# A nanobody against NADH-quinone oxidoreductase subunit C

The target was NADH-quinone oxidoreductase subunit C from Chloroflexota.

Target sequence: MSTILYPENLLEILPDDLKNSINDTNSDSISISPSEVLKFAKFFRNDPRLQMETIISLTGVDYIEFFEIVYHLRSMKRNTSMIFCTQIFDRSDPNLPSVSSIWRGADLQEREVFDLMGIRFTNHPNMSRILLWEGFNGHPLRKDFEYIDLTDKNNAS

Starting nanobody, numbered sequentially: QVQLVESGGGSVQAGGSLRLSCAASGSITFNYSAGWFRQAPGKEREGVAALTKRYDVTYYANSVKGRFTVSLDNAKNTVYLQMNSLKPEDTALYYCAALDLTEDDSGGGLGFHYWGQGTQVTVSA

Predicted complex (target, then binder):
Amino acid sequence: MSTILYPENLLEILPDDLKNSINDTNSDSISISPSEVLKFAKFFRNDPRLQMETIISLTGVDYIEFFEIVYHLRSMKRNTSMIFCTQIFDRSDPNLPSVSSIWRGADLQEREVFDLMGIRFTNHPNMSRILLWEGFNGHPLRKDFEYIDLTDKNNAS
Amino acid sequence: QVQLVESGGGSVQAGGSLRLSCAASGSITFNYSAGWFRQAPGKEREGVAALTKRYDVTYYANSVKGRFTVSLDNAKNTVYLQMNSLKPEDTALYYCAALDLTEDDSGGGLGFHYWGQGTQVTVSA
Repeated sequence: MSTILYPENLLEILPDDLKNSINDTNSDSISISPSEVLKFAKFFRNDPRLQMETIISLTGVDYIEFFEIVYHLRSMKRNTSMIFCTQIFDRSDPNLPSVSSIWRGADLQEREVFDLMGIRFTNHPNMSRILLWEGFNGHPLRKDFEYIDLTDKNNAS
Repeated sequence: QVQLVESGGGSVQAGGSLRLSCAASGSITFNYSAGWFRQAPGKEREGVAALTKRYDVTYYANSVKGRFTVSLDNAKNTVYLQMNSLKPEDTALYYCAALDLTEDDSGGGLGFHYWGQGTQVTVSA
């Protein structure tokens, strides 16, 4: 069982420049702008007091007003875990930098988020669908997703 | 050493039902995502149904929606495809596939890492 590092613990470790760039904090996680994700990810992995060498999960959520990516990290060496999040407000071309260069475990999870939500992870080595087949239209976990009827006369909108 | 094993295929008349099973052996588990695909002679392999455990949702090809249901039994490490109201057009070799999100990128089209050898479904008029 790992010890959970909460935002108050992280704030004691983070250098001032990173601390000053946090958008929001709740009881479980800190929220970071998408443009800052790689900088924070490198710090979380490399800082001796954190050593988050493993990503447990990377998930997407559609809150309609924005998309959220939730990152769960683990340090096997320190037996600790933590959560951070980022929010993406552009629904027409939602994107953020991939963290697959930091954690290999993010590779396929980012592809799944792309496949189901349509969020692009920039600089990912293979940003393509992983679950849904060619010919499946759209990203079905989006709140505004619509199935297309097989008949052509219903395909008007 | 590790395999997906489909069963439950066979011959049935149009309007009938079959239930396909896909059991994982060895170290393969359905911890993340599974899919069913099919290939009729002379045609390309096509997706039929998929499920993702991380988001607890299922997806279907339009041609089978409302007639087929995919499900997962975690305790038995087995994925099912319930096929109702079968049509001759459903005749194909049916494959199950598994995706383990902890693996490296598989490359190429679909990202499924593991595939069964298939089970034949034949629907006569």

All structures and binding effects here were computed, and would need experiments to confirm them.

## CDR contacts around target Glu112 and Ile130

The first candidate put phenylalanine in place of Arg54 and serine in place of Leu99, which hurt predicted binding badly. Arg54 had formed a salt bridge with target Glu112 and hydrogen bonds to target Gln109 and the Leu58 backbone, none of which phenylalanine can supply. Leu99 had rested against target Ile130. No reliable pose emerged, and either substitution could have been responsible.

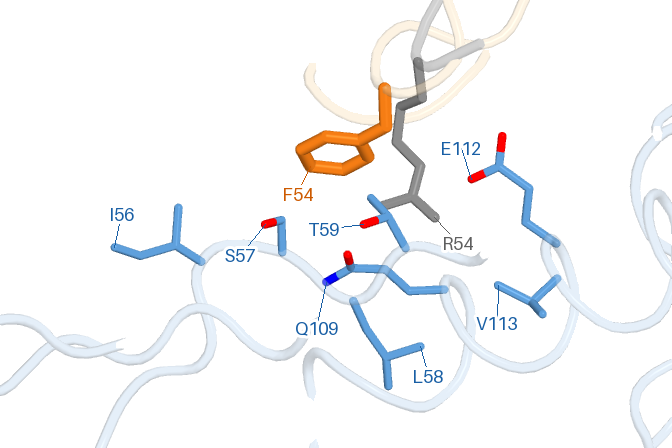
Phenylalanine (orange) in place of Arg54 (gray), with target residues in blue, including Leu58, Gln109 and Glu112. Each close-up shows one of several predicted models, with close polar atoms joined by dashes; the text counts only contacts that most of the models share.

With serine in place of Asp105, the nanobody was predicted to bind about the same. This CDR3 position traded packing against target Leu108 for a hydrogen bond to target Asp107, apparently an even exchange. The parent sequence was retained.

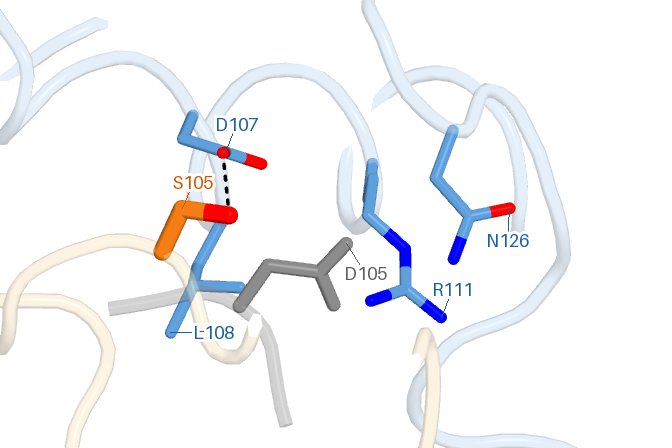
Serine in place of Asp105, near target Asp107, Leu108 and Arg111.

Once isoleucine stood in place of Thr52 and asparagine in place of Leu99, computed affinity was far lower. The complex could not be modelled with confidence. Isoleucine lacks the hydroxyl that Thr52 had offered target Glu112, and polar asparagine may have been a poor partner for target Ile130.

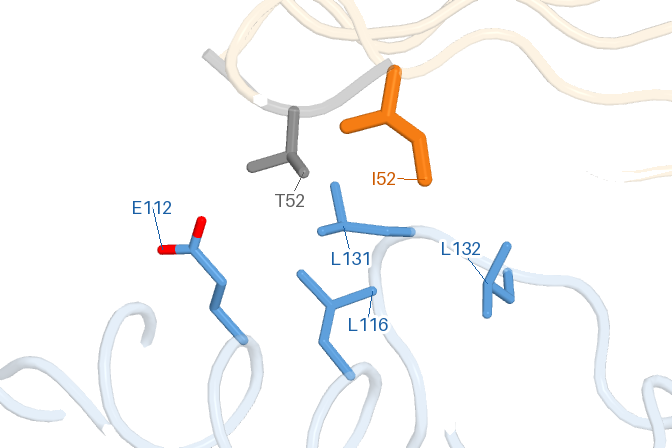
Isoleucine in place of Thr52, near target Glu112 and Leu131.

## The surface around target Leu131

According to the model, isoleucine in place of Ser33 with phenylalanine in place of Leu110 decreased binding. In CDR1, position 33 gave up a hydrogen bond to target Glu112 and leaned on target Leu131 instead. The larger ring at 110 only grazed target Ile130, so it seemed to offer little compensation.

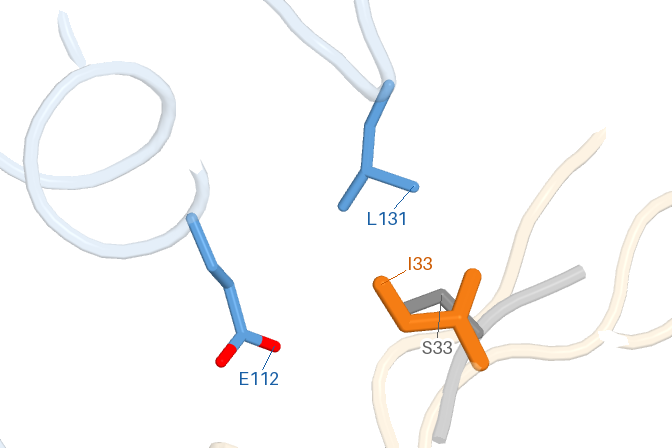
Isoleucine in place of Ser33, beside target Glu112 and Leu131.

With tyrosine in place of Ala50 and valine in place of Leu101, predicted affinity sank below that of the parent sequence. Tyr50 still met target Leu131, and Val101 added target Gln109 to its contacts. However, the binder's Thr52 and Tyr59 both lost hold of Leu131, perhaps crowded out by the new ring.

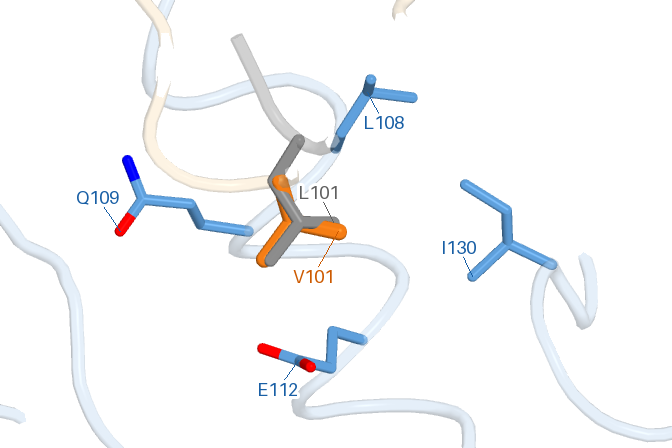
Valine in place of Leu101, near target Leu108, Gln109 and Glu112.

The next candidate had only isoleucine in place of Phe112, and this hurt predicted binding. The CDR3 ring had lain against target Leu131, whereas isoleucine made no lasting contact. The binder's Thr52 and Tyr59 again lost Leu131, suggesting that the ring helped organize the whole hydrophobic cluster.

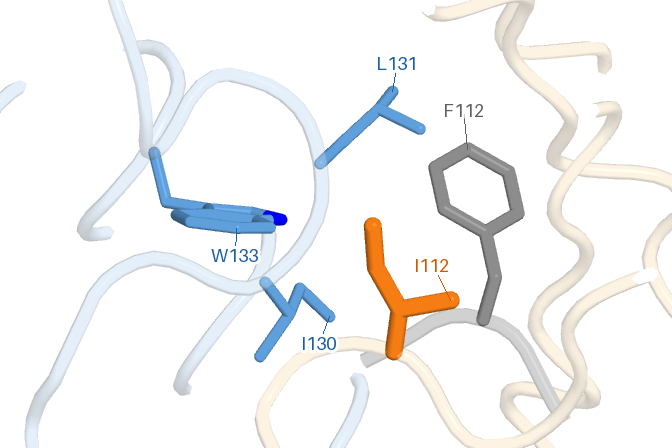
Isoleucine in place of Phe112, near target Ile130, Leu131 and Trp133.

The candidate with isoleucine in place of Leu51 and tryptophan in place of Asp100 was predicted to bind far worse. It had no dependable pose. The original residues had only brushed target Leu131 and Leu108, respectively, so their contacts did not explain the drop. They may have supported the shapes of CDR2 and CDR3.

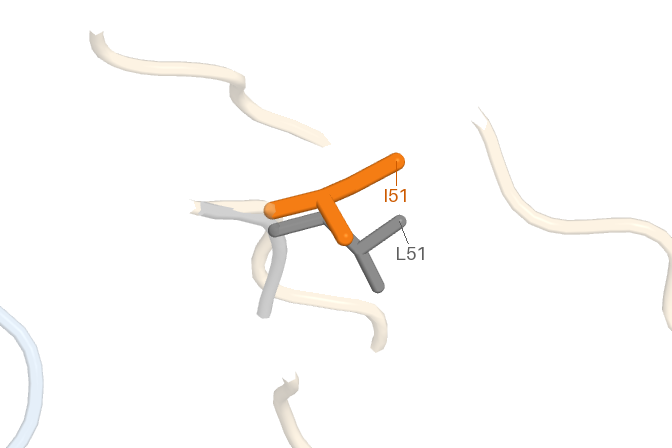
Isoleucine in place of Leu51, with no target residue close enough to be drawn.

## CDR3 beside target Asp107 and Arg111

Once leucine was in place of Glu103 and serine in place of Asp105, computed affinity was higher, and this became the parent sequence. Ser105 hydrogen-bonded to target Asp107 and Arg111, while position 103 remained at the fringe of target Leu108. Serine alone had been neutral, so the gain appeared to require Leu103. Removing a second negative charge near target Asp107 may have let the loop settle.

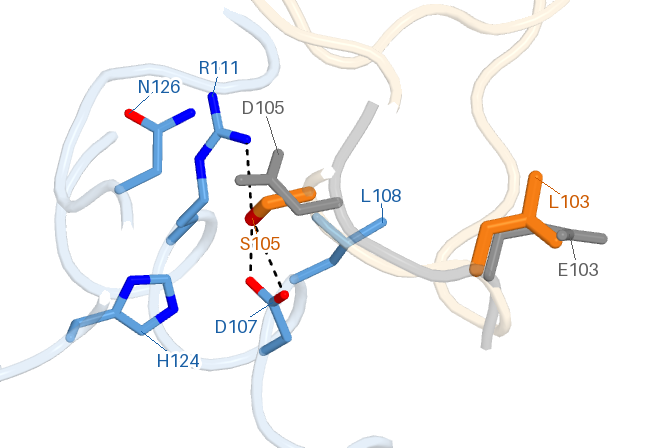
Serine in place of Asp105 and leucine in place of Glu103, near target Asp107, Leu108 and Arg111.

In the structural model, leucine in place of both Ser105 and Phe112 greatly decreased binding. No trustworthy pose was found. Leucine could not reproduce the serine's side-chain hydrogen bonds, and at 112 it removed the ring from target Leu131, as isoleucine had done.

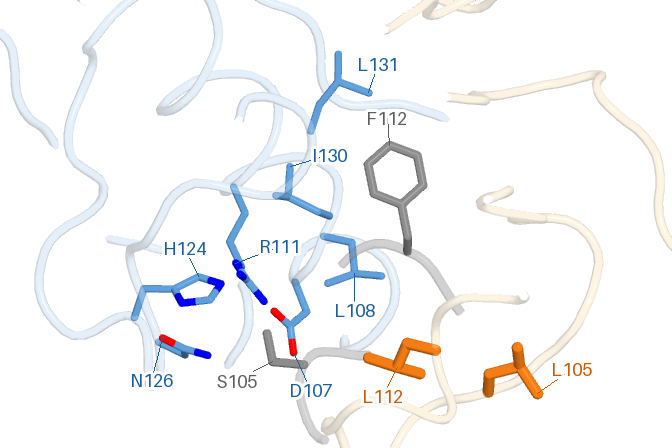
Leucine in place of Ser105 and Phe112, laid onto the parent's pose near target Asp107, Arg111 and Leu131.

## CDR2 along target Leu141

With threonine in place of Val57, predicted affinity rose above that of the parent sequence, and the substitution was carried forward. Contact with target Leu141 actually became lighter, which left the gain unexplained. A hydroxyl may have suited a partly exposed position better than a methyl group.

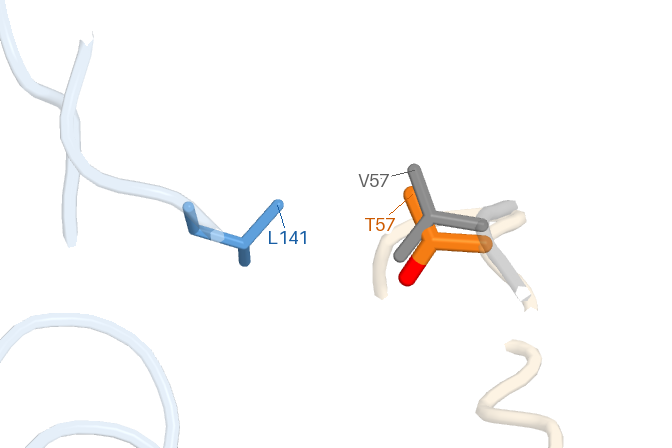
Threonine in place of Val57, beside target Leu141.

Serine in place of Tyr55, together with threonine in place of Ser105, hurt predicted binding. Tyr55 had hydrogen-bonded to the target Gly60 backbone and covered target Glu112, Leu116 and Leu141, but serine reached only Leu141. Despite its hydroxyl, Thr105 lost the bonds to target Asp107 and Arg111. Both losses could have contributed.

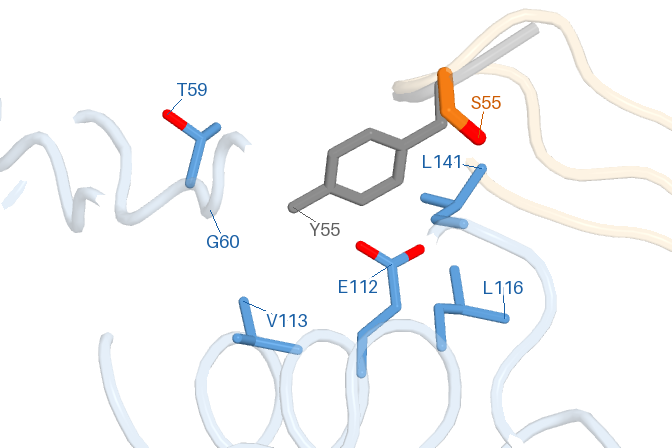
Serine in place of Tyr55, near target Gly60, Glu112, Leu116 and Leu141.

The candidate carrying arginine in place of Tyr59 and tryptophan in place of Phe112 was expected to bind far worse. Tyr59 had spanned target Leu116, Leu131, Leu132, Phe136 and Pro140, and arginine kept only Leu132 and Pro140. Trp112 held target Leu131 and added a hydrogen bond to the Ile130 backbone. A charge on this hydrophobic patch was thus the likelier cause, though it was not tested alone.

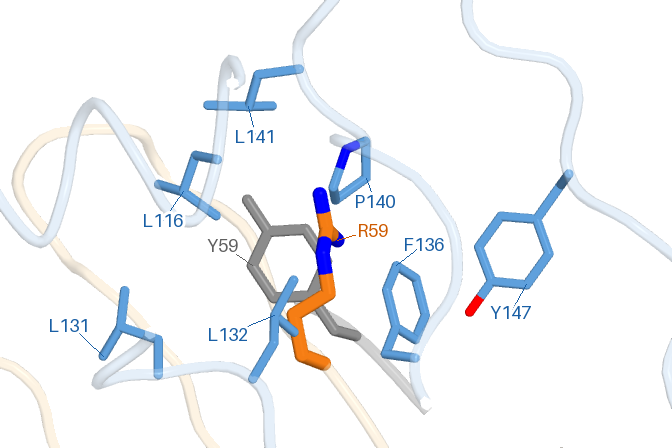
Arginine in place of Tyr59, near target Leu116, Leu131, Leu132, Phe136 and Pro140.

Once tyrosine was in place of Thr57 and valine in place of Leu99, modelled affinity was lower. Tyr57 lay against target Pro140 and Leu141, and Val99 still reached target Ile130. Elsewhere in the binder, Ser33 regained its bond to target Glu112, while Ala50 lost target Leu131. These mixed changes offered no clear explanation.

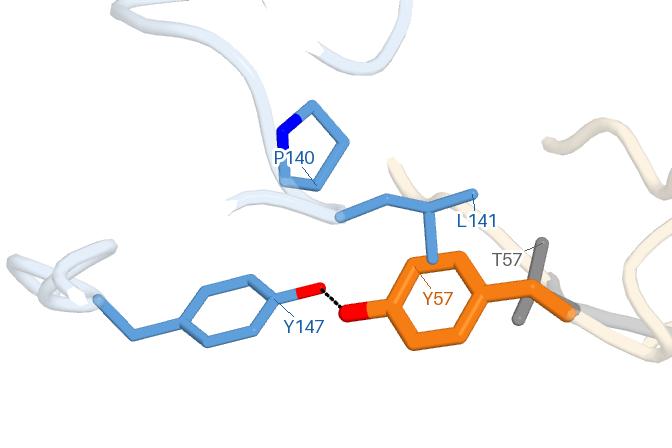
Tyrosine in place of Thr57, near target Pro140, Leu141 and Tyr147.

According to the model, tryptophan in place of Ala50 with serine in place of Tyr55 sharply decreased binding. The pose became uncertain. Serine again removed the tyrosine's ring and reach, while tryptophan may have been too bulky beside target Leu131, in keeping with the earlier candidate carrying Tyr50.

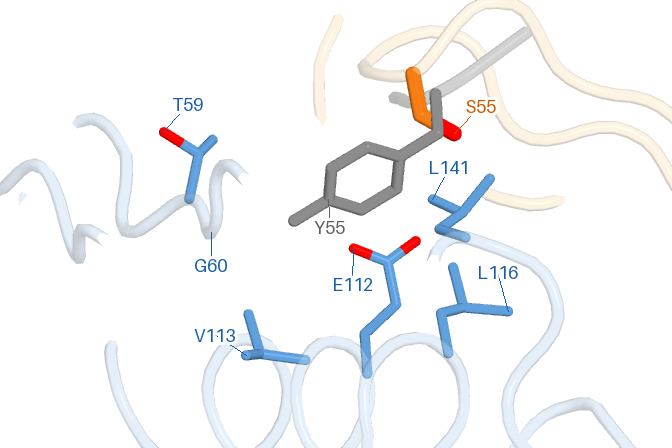
Serine in place of Tyr55, with target Gly60, Glu112, Leu116 and Leu141.

With phenylalanine alone in place of Tyr55, predicted affinity fell below that of the parent sequence. The ring kept its packing partners but lost the hydrogen bond to the target Gly60 backbone, and the binder's Thr52 slipped off target Leu131. This suggested that the hydroxyl itself mattered.

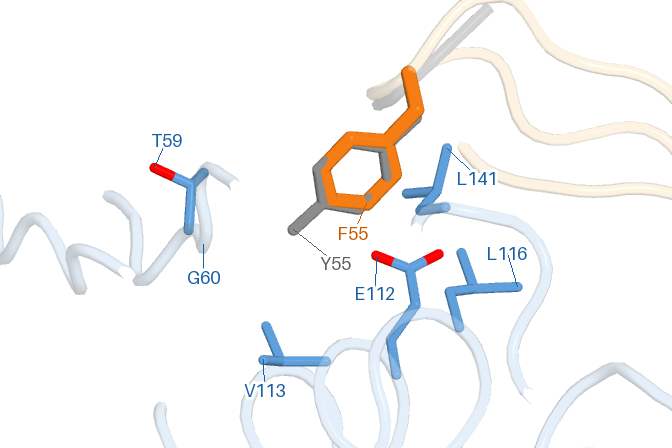
Phenylalanine in place of Tyr55, near target Gly60, Glu112, Leu116 and Leu141.

## CDR3 at target Leu131 and Arg104

Aspartate in place of Gly108, combined with tyrosine in place of Phe112, helped predicted binding, and both entered the parent sequence. Tyr112 kept the ring against target Leu131 and added a hydrogen bond to its backbone. The binder's position 108 made no persistent contact before or after. The tyrosine was the more evident explanation, but an effect of aspartate on loop shape could not be excluded.

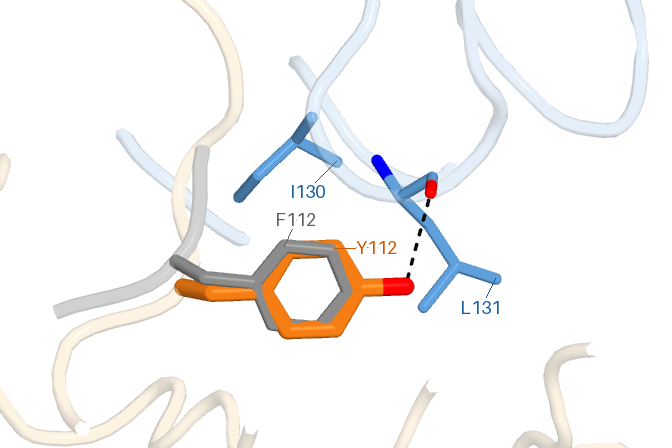
Tyrosine in place of Phe112, beside target Ile130 and Leu131.

The candidate with glycine in place of Ser33 and arginine in place of Asp104 was predicted to bind about the same, so neither was kept. Ser33 had by then been making only faint contact. The binder's Asp104 had formed a salt bridge with target Arg104, and the substitution put two positive charges together. The binder's Ser105 recovered its bonds to target Asp107 and Arg111, which had lapsed in the parent, possibly offsetting the repulsion.

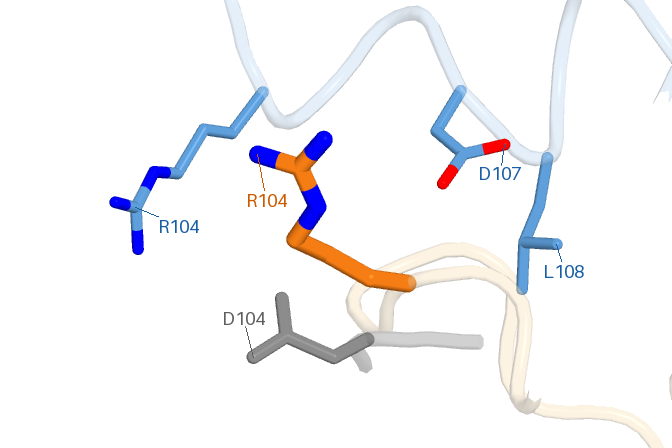
Arginine in place of the binder's Asp104, near target Arg104, Asp107 and Leu108.

## The whole interface

The best design carried Thr57, Leu103, Ser105, Asp108 and Tyr112. It was predicted to bind far better than the start, with a confidently modelled interface.

Final sequence: QVQLVESGGGSVQAGGSLRLSCAASGSITFNYSAGWFRQAPGKEREGVAALTKRYDTTYYANSVKGRFTVSLDNAKNTVYLQMNSLKPEDTALYYCAALDLTLDSSGDGLGYHYWGQGTQVTVSA

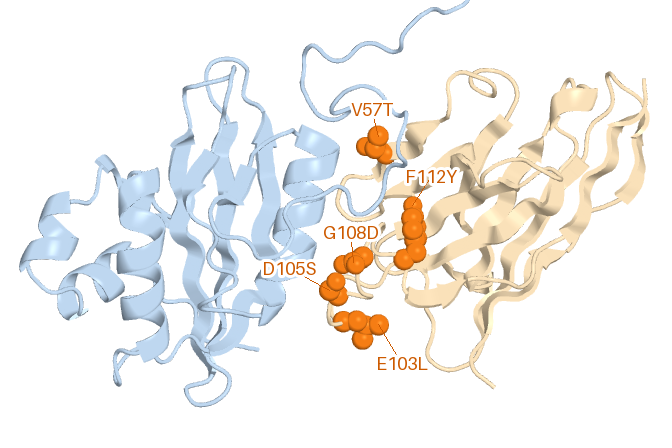
The final complex, with the target pale blue, the binder pale orange and the substituted side chains as orange spheres.

## What the target wanted

The predictions favored an aromatic core with well-placed hydroxyls. The binder's Tyr59 covered the hydrophobic patch around target Leu131, Tyr55 bonded to the target Gly60 backbone, and Tyr112 both packed on Leu131 and bonded to its backbone. Arg54 supplied charge and hydrogen bonds at target Glu112, Gln109 and Leu58. Leu99 and Leu101 provided nonpolar cover for target Ile130 and Leu108, while framework residues met target Trp133, Tyr147 and Leu150.

At the binder's edges, the predictions favored threonine at 57 and the uncharged pair Leu103 and Ser105, although the serine's bonds came and went. The salt bridge from Asp104 appeared dispensable.

The clearest things to avoid were an aliphatic residue at binder position 112 and loss of the Tyr55 hydroxyl. Paired substitutions also argued, less directly, against bulk at 50, charge at 59, polar residues at 99, and giving up Arg54 or Thr52.